# Nanobody substitutions against a HicB-like antitoxin

The target is a bacterial protein containing a HicB-like antitoxin domain.

Target sequence: MRYTVIIEKGKTSYGAYVPDLPGCVAVAETEEDVTTLIKEAIEFHIEMIKEEGKHIPKRKTKFLELEVA

Starting nanobody, numbered sequentially along the chain: EVQLLESGGGLVQPGGSLRLSCAASGFTFDDYAMSWVRQAPGKGPEWVSGIFYDGYDIYYARSVEGRFTISRDNSKNTLYLQMNSLRAEDTAVYYCAKDKRPRVMTGPPGIDHRGQGTLVTVSS

All structures and binding effects here are computed and would need experiments to confirm them.

## Candidate 1: Met105 to Trp

Met105, in the binder's CDR3 loop, rests against target Val27, and their backbones share a hydrogen bond. What does tryptophan do here?

Result: The substitution is predicted to be deleterious. The binder cannot be placed reliably on the target, perhaps because a rigid ring does not fit where flexible methionine does.

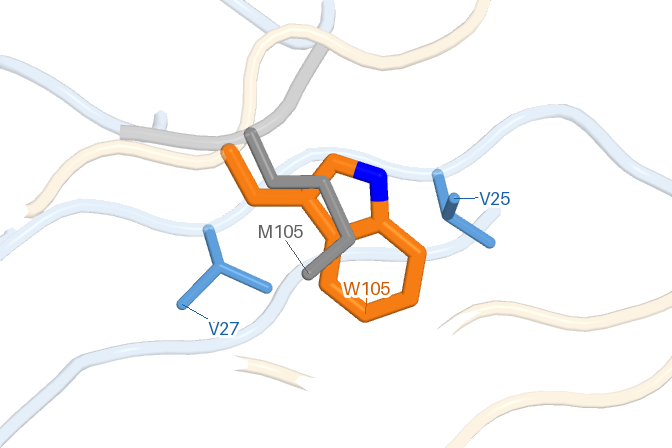
Met105 to Trp, with the old side chain gray, the new one orange, and target Val25 and Val27 blue. The close-ups each come from a single predicted structure, whose polar contacts are dashed; the text counts only contacts that most of the models share.

## Candidate 2: Tyr59 to Leu

In CDR2, Tyr59 hydrogen-bonds to target Ser13 and the Gly15 backbone, and touches Gly15 and Val27. How does leucine compare?

Result: The change is predicted to be neutral, so Tyr59 stays. Leucine loses the hydrogen bonds but meets target Val25 and Val27, and this nonpolar contact may compensate.

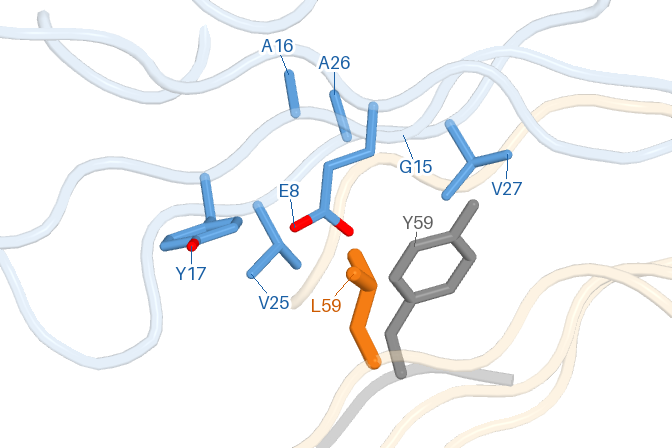
Tyr59 to Leu, with target Gly15, Val25 and Val27.

## Candidate 3: Arg103 to Lys

Arg103 in CDR3 lies against target Glu29 and forms a salt bridge with it. What happens with lysine, also positively charged?

Result: Predicted binding is about the same, and arginine remains. Lysine touches target Glu29 without the salt bridge, suggesting that the bridge is dispensable.

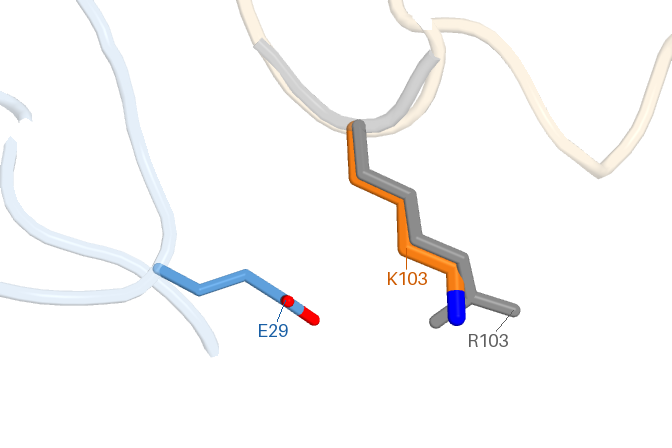
Arg103 to Lys, with target Glu29.

## Candidate 4: Phe52 to Ser and Tyr53 to Lys

In CDR2, Phe52 covers target Ser13, Val27, Ala28 and Glu29, while Tyr53 hydrogen-bonds to Glu29. What follows when serine and lysine replace these rings?

Result: This candidate is a poorer predicted binder, with no dependable bound structure. Serine probably leaves the target patch uncovered, but the effects of the two substitutions cannot be separated.

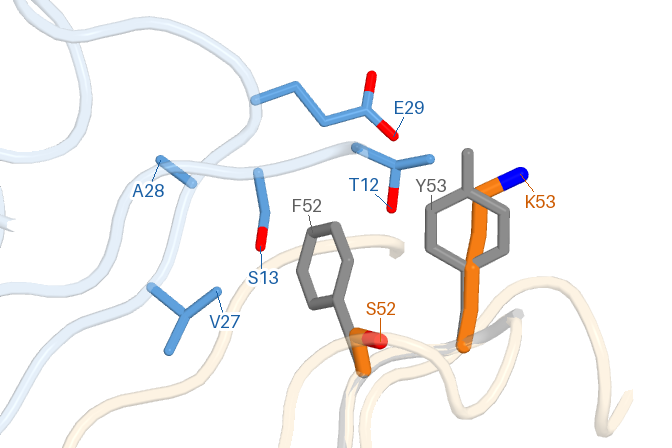
Phe52 to Ser and Tyr53 to Lys, with target Ser13, Val27, Ala28 and Glu29.

## Candidate 5: Phe52 to Trp

Binder Phe52 spans the target's loop residue Ser13 and the stretch from Val27 to Glu29. How does a larger aromatic side chain fare?

Result: Tryptophan is predicted to be beneficial and enters the working design. It retains target Ser13, Val27 and Ala28 and reaches Thr12, hydrogen-bonding to its backbone. That reach may outweigh the losses, which include binder Tyr53's hydrogen bond to target Glu29 and binder Arg101's salt bridge to target Glu40.

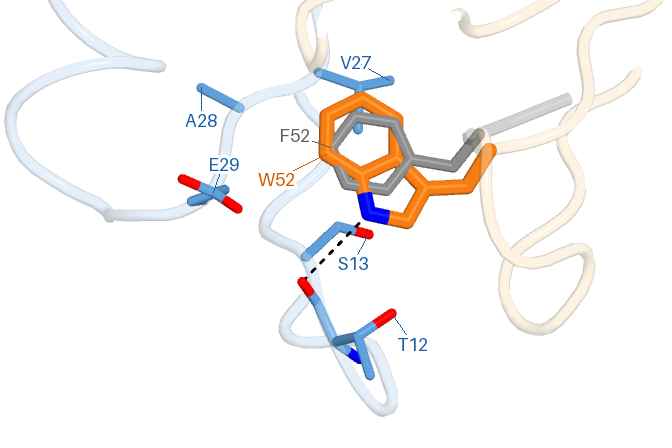
Phe52 to Trp, with target Thr12, Ser13, Val27 and Ala28.

## Candidate 6: Thr106 to Val and Pro108 to Ile

In CDR3, Thr106 contacts Leu37 on a target helix, and Pro108 only grazes target Gly23. What do two branched hydrophobic residues do?

Result: The pair gives a better predicted binder, and both are carried forward. Val106 still meets target Leu37, while Ile108 has no lasting target contact. Exchanging a hydroxyl for a methyl may suit the nonpolar leucine, and removing proline may relax the loop, but neither substitution can be credited alone.

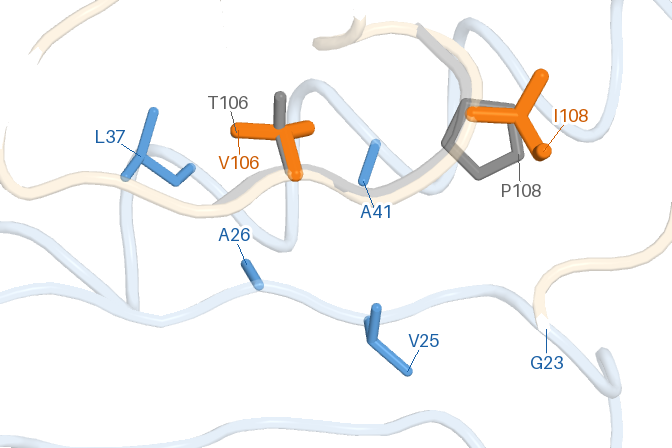
Thr106 to Val and Pro108 to Ile, with target Gly23, Leu37 and Ala41.

## Candidate 7: Asp57 to Thr

Asp57 in CDR2 nestles into the target's Gly10 to Ser13 loop, hydrogen-bonding to the backbone of Lys11, Thr12 and Ser13 and to the Ser13 side chain. What changes with threonine?

Result: The substitution is predicted to be neutral and is not kept. Thr57 bonds to target Ser13 and touches Val27. New hydrogen bonds from binder Tyr53 and Tyr59 to target Glu29 and Glu8, respectively, may offset the lost backbone bonds.

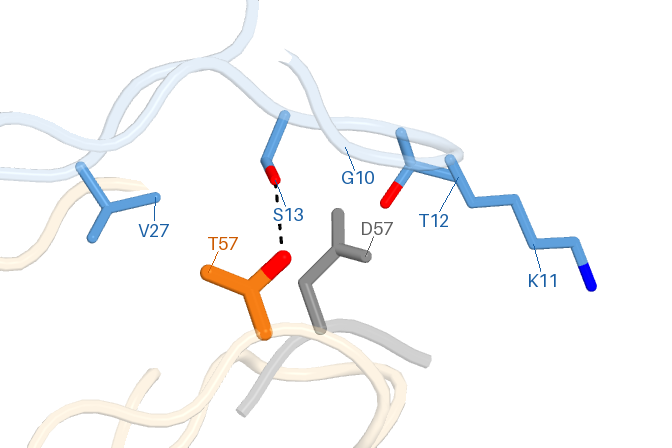
Asp57 to Thr, with target Gly10 through Ser13 and Val27.

## Candidate 8: Trp52 to Tyr and Arg103 to Tyr

Binder Trp52 bonds to the target's Thr12 backbone and covers Ser13, Val27 and Ala28; binder Arg103 pairs with target Glu29. What if both become tyrosine?

Result: This is a far poorer predicted binder, and its placement is uncertain. Reshaping the ring at 52, losing the charge at 103, or both could be responsible.

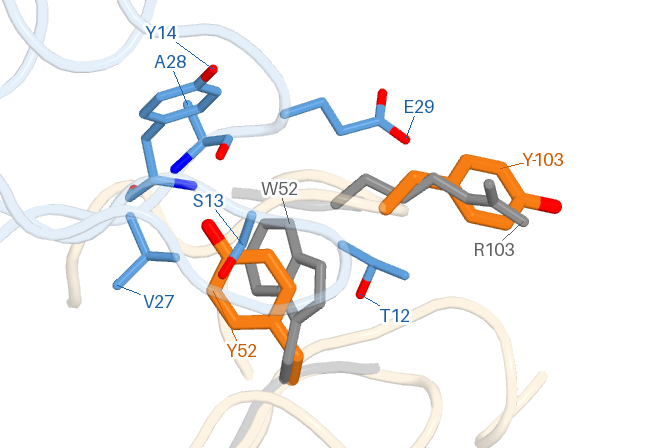
Trp52 to Tyr and Arg103 to Tyr, laid onto the working design's pose, with target Thr12, Val27 and Glu29.

## Candidate 9: Tyr53 to His

Binder Tyr53 now only brushes target Glu29. Does a smaller, more polar ring matter?

Result: Histidine is predicted to be neutral, so tyrosine stays. It makes no persistent target contact, consistent with a position at the edge of the interface.

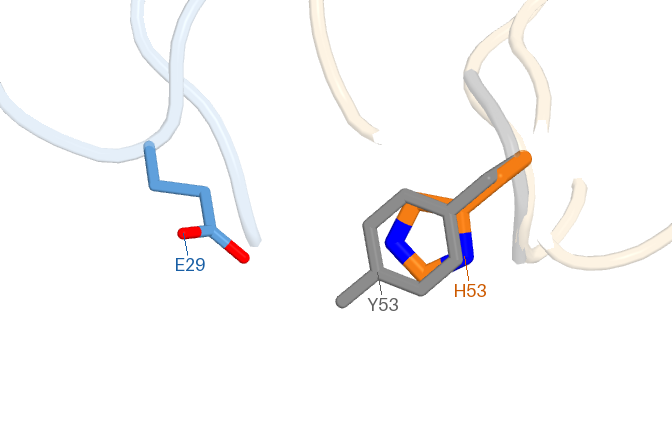
Tyr53 to His, with target Glu29.

## Candidate 10: Asp57 to Glu

Binder Asp57 hydrogen-bonds along the target loop from Lys11 to Ser13. What does the same charge do on a longer side chain?

Result: Glutamate is predicted to be deleterious. It merely skims the loop, and binder Trp52 and Tyr59 lose their bonds to target Thr12 and Ser13. The extra length probably keeps the carboxylate from seating, and no new contacts compensate.

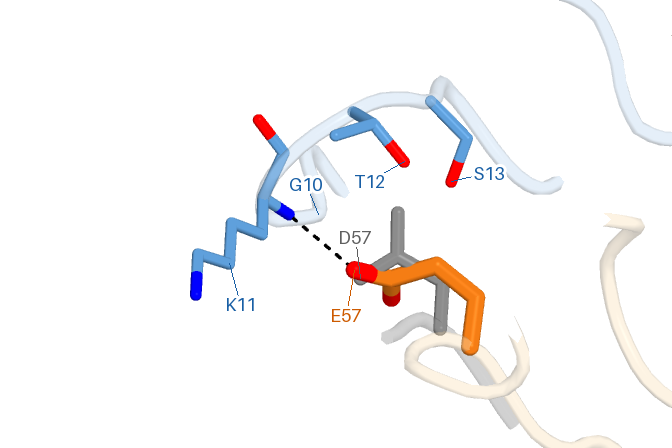
Asp57 to Glu, with target Gly10 through Ser13.

## Candidate 11: Asp57 to Tyr

The binder's short Asp57 sits against target Gly10, Lys11 and Ser13. How does an aromatic residue behave there?

Result: The change is predicted to be strongly deleterious. Tyr57 bonds to the target backbone at Glu8, Gly10 and Ser13 and contacts Tyr14, Gly15 and Val27, but binder Trp52 and Asp54 both lose their bonds to target Thr12. Despite its own contacts, the bulky ring may displace its CDR2 neighbours.

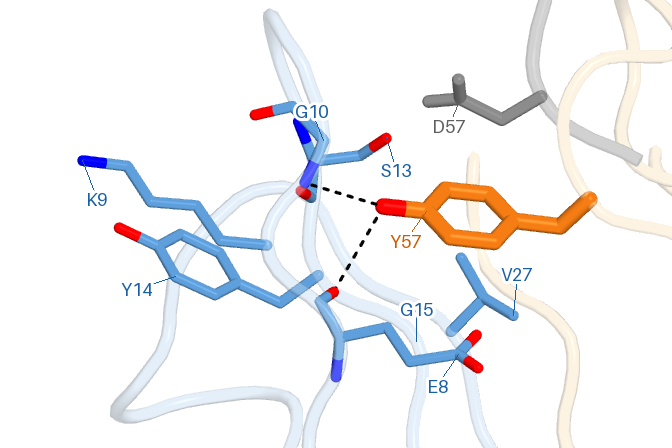
Asp57 to Tyr, with target Glu8, Gly10, Ser13, Tyr14 and Val27.

## Candidate 12: Trp52 to Leu and Asp57 to Thr

Binder Trp52 and Asp57 both engage the target loop around Thr12, and Trp52 also covers target Val27 and Ala28. What do leucine and threonine do together?

Result: The candidate is a much poorer predicted binder, lacking a trustworthy bound model. Because Thr57 alone is neutral, suspicion falls on losing the aromatic ring at 52, although the substitutions may interact.

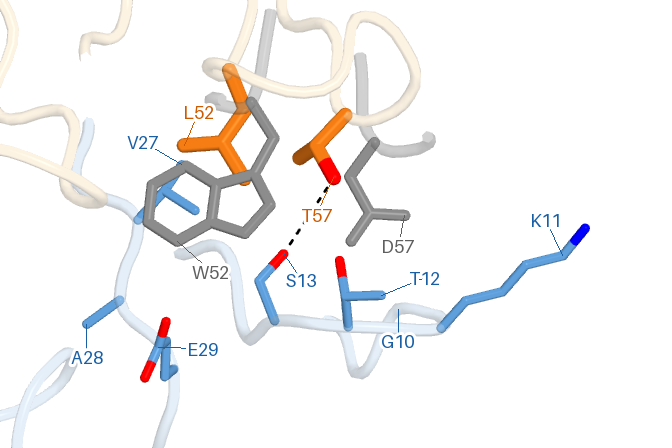
Trp52 to Leu and Asp57 to Thr, with target Thr12, Ser13, Val27 and Ala28.

## Candidate 13: Val106 to Pro

Val106 in CDR3 leans on target Leu37. What is the effect of proline, also small and nonpolar?

Result: Proline is predicted to be strongly deleterious, and no clear binding arrangement emerges. Its constrained backbone may disturb the pairing of adjacent binder Met105 with target Val27.

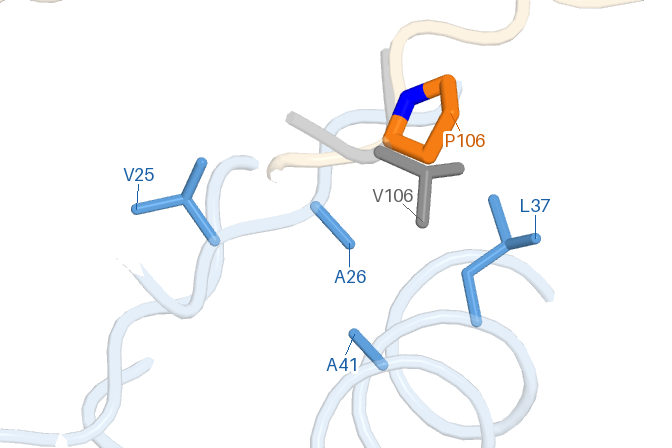
Val106 to Pro, with target Val25, Ala26, Leu37 and Ala41.

## Candidate 14: Gly107 to Ala

Gly107 in CDR3 makes only glancing contact with target Val25. What does an added methyl group do?

Result: Predicted binding is essentially unchanged, and glycine remains. Ala107 touches target Val25 and pairs with its backbone, while binder Ile108 reaches target Phe44. These added contacts do not explain the neutral outcome.

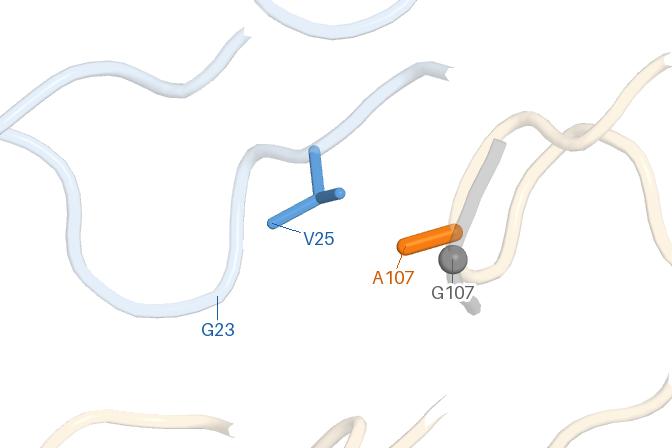
Gly107 to Ala, with target Gly23 and Val25.

## Candidate 15: Tyr53 to Arg

Binder Tyr53 lies just within reach of the negatively charged target Glu29. How does a positive side chain fare?

Result: Arginine is predicted to be deleterious. It finds no stable partner, and binder Trp52 loses its hold on target Thr12. The cost may therefore come from unsettling a neighbour.

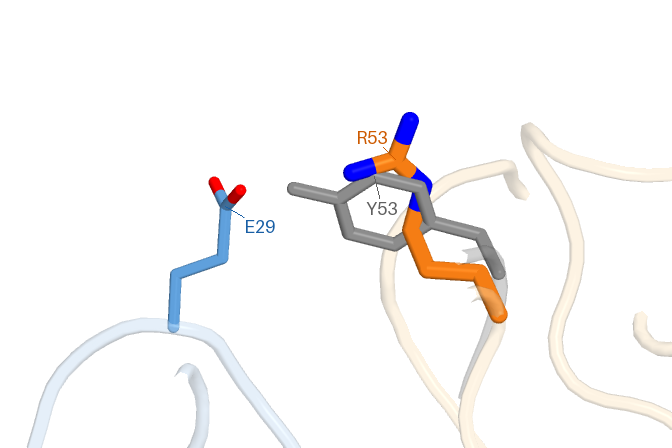
Tyr53 to Arg, with target Glu29.

## Candidate 16: Tyr59 to Trp

Binder Tyr59 hydrogen-bonds to target Ser13 and lies over Gly15 and Val27. What does a broader ring change?

Result: The substitution is predicted to be neutral and is not adopted. Trp59 keeps target Gly15 and Val27 without the hydrogen bond. As with leucine, covering the strand surface appears sufficient.

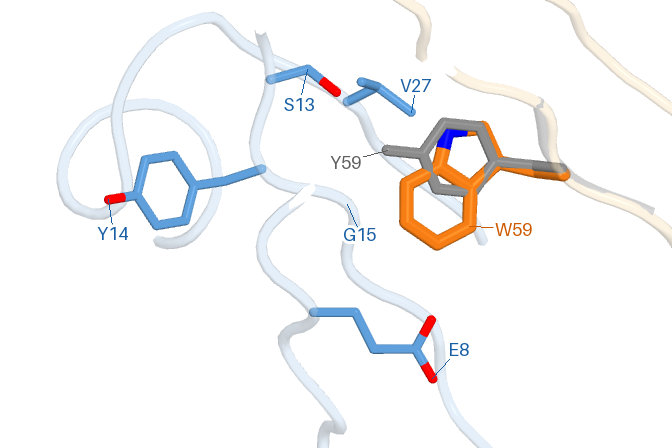
Tyr59 to Trp, with target Ser13, Gly15 and Val27.

## Candidate 17: Asp57 to Lys

Binder Asp57 presents a negative charge to the target backbone from Lys11 to Ser13. What happens when the charge is reversed?

Result: This is a comparable predicted binder, so Asp57 stays. Lysine leaves the loop, forms a salt bridge with target Glu8 and touches Val27. Binder Tyr59 gains bonds to target Glu8 and the Ala16 backbone, and this alternative network may make up for the lost one.

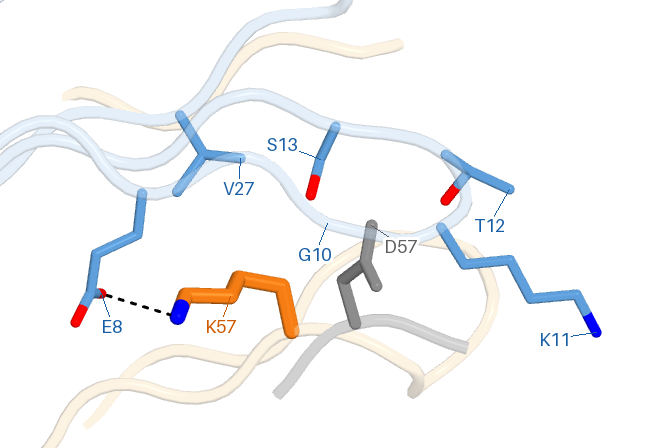
Asp57 to Lys, with target Glu8, Gly10 through Ser13, and Val27.

## Candidate 18: Ile58 to Thr

Ile58 sits between Asp57 and Tyr59 in CDR2, with no consistent target contact. What does a smaller, polar residue do?

Result: Threonine is predicted to be beneficial and joins the working design. It has no consistent contact either, though binder Trp52 now reaches target Glu29. A subtle shift of CDR2 is possible, but the contacts offer little explanation.

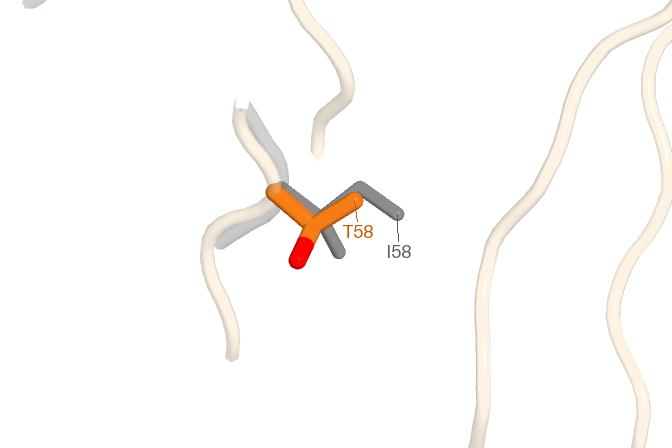
Ile58 to Thr, with no target residue near enough to draw.

## Candidate 19: Trp52 to Phe

Binder Trp52 now covers target Thr12, Ser13 and Val27 through Glu29, bonding to the Thr12 backbone. What does restoring phenylalanine do?

Result: The reversal is predicted to be neutral, and Trp52 is retained. Phe52 loses target Thr12, but binder Asp54 and Tyr56 gain contact with it, and binder Tyr53 bonds to target Glu29 again. Tryptophan's earlier advantage seems to depend on the surrounding sequence.

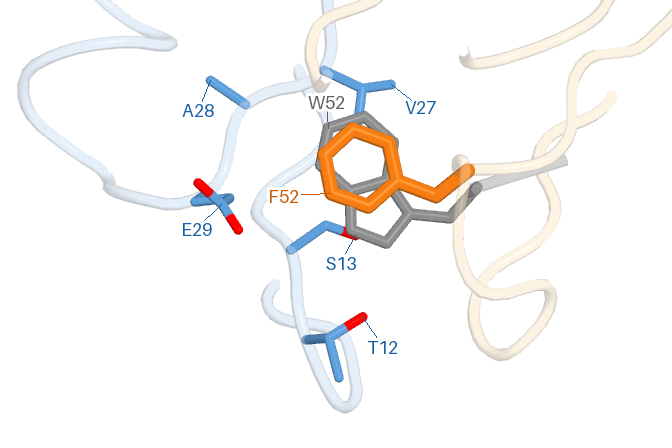
Trp52 to Phe, with target Thr12, Ser13 and Val27 through Glu29.

## The final design

The best design carries Phe52 to Trp, Ile58 to Thr, Thr106 to Val and Pro108 to Ile. It is a far better predicted binder than the starting nanobody, with an interface modelled at moderate confidence.

Final sequence: EVQLLESGGGLVQPGGSLRLSCAASGFTFDDYAMSWVRQAPGKGPEWVSGIWYDGYDTYYARSVEGRFTISRDNSKNTLYLQMNSLRAEDTAVYYCAKDKRPRVMVGIPGIDHRGQGTLVTVSS

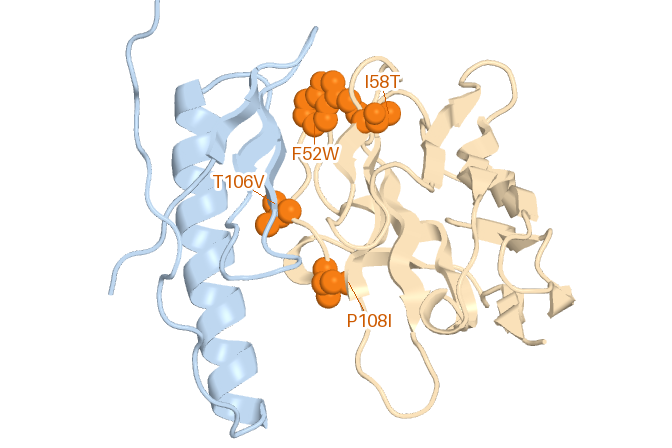
The final complex, with the target pale blue, the binder pale orange and the substituted side chains as orange spheres.

## What this target wants from a binder

In CDR2, the predictions favor tryptophan or phenylalanine at 52, spanning target Ser13 and Val27, and a sizeable hydrophobic or aromatic residue at 59. Binder Asp54 and Asp57 hydrogen-bond to the target loop around Thr12, although threonine and lysine are tolerated at 57. Threonine is preferred to isoleucine at 58.

In CDR3, they favor Met105 paired with the target strand at Val27, and nonpolar residues along the target helix: binder Val104, Val106 and Pro109 together cover target Leu37, Ala41 and Phe44. Val106 and Ile108 are supported only as a pair. Either arginine or lysine at 103 suits target Glu29.

The predictions argue against tryptophan at 105, proline at 106, arginine at 53, and glutamate or tyrosine at 57. Serine, leucine and tyrosine at 52 are also suspect, though each appears only alongside another substitution.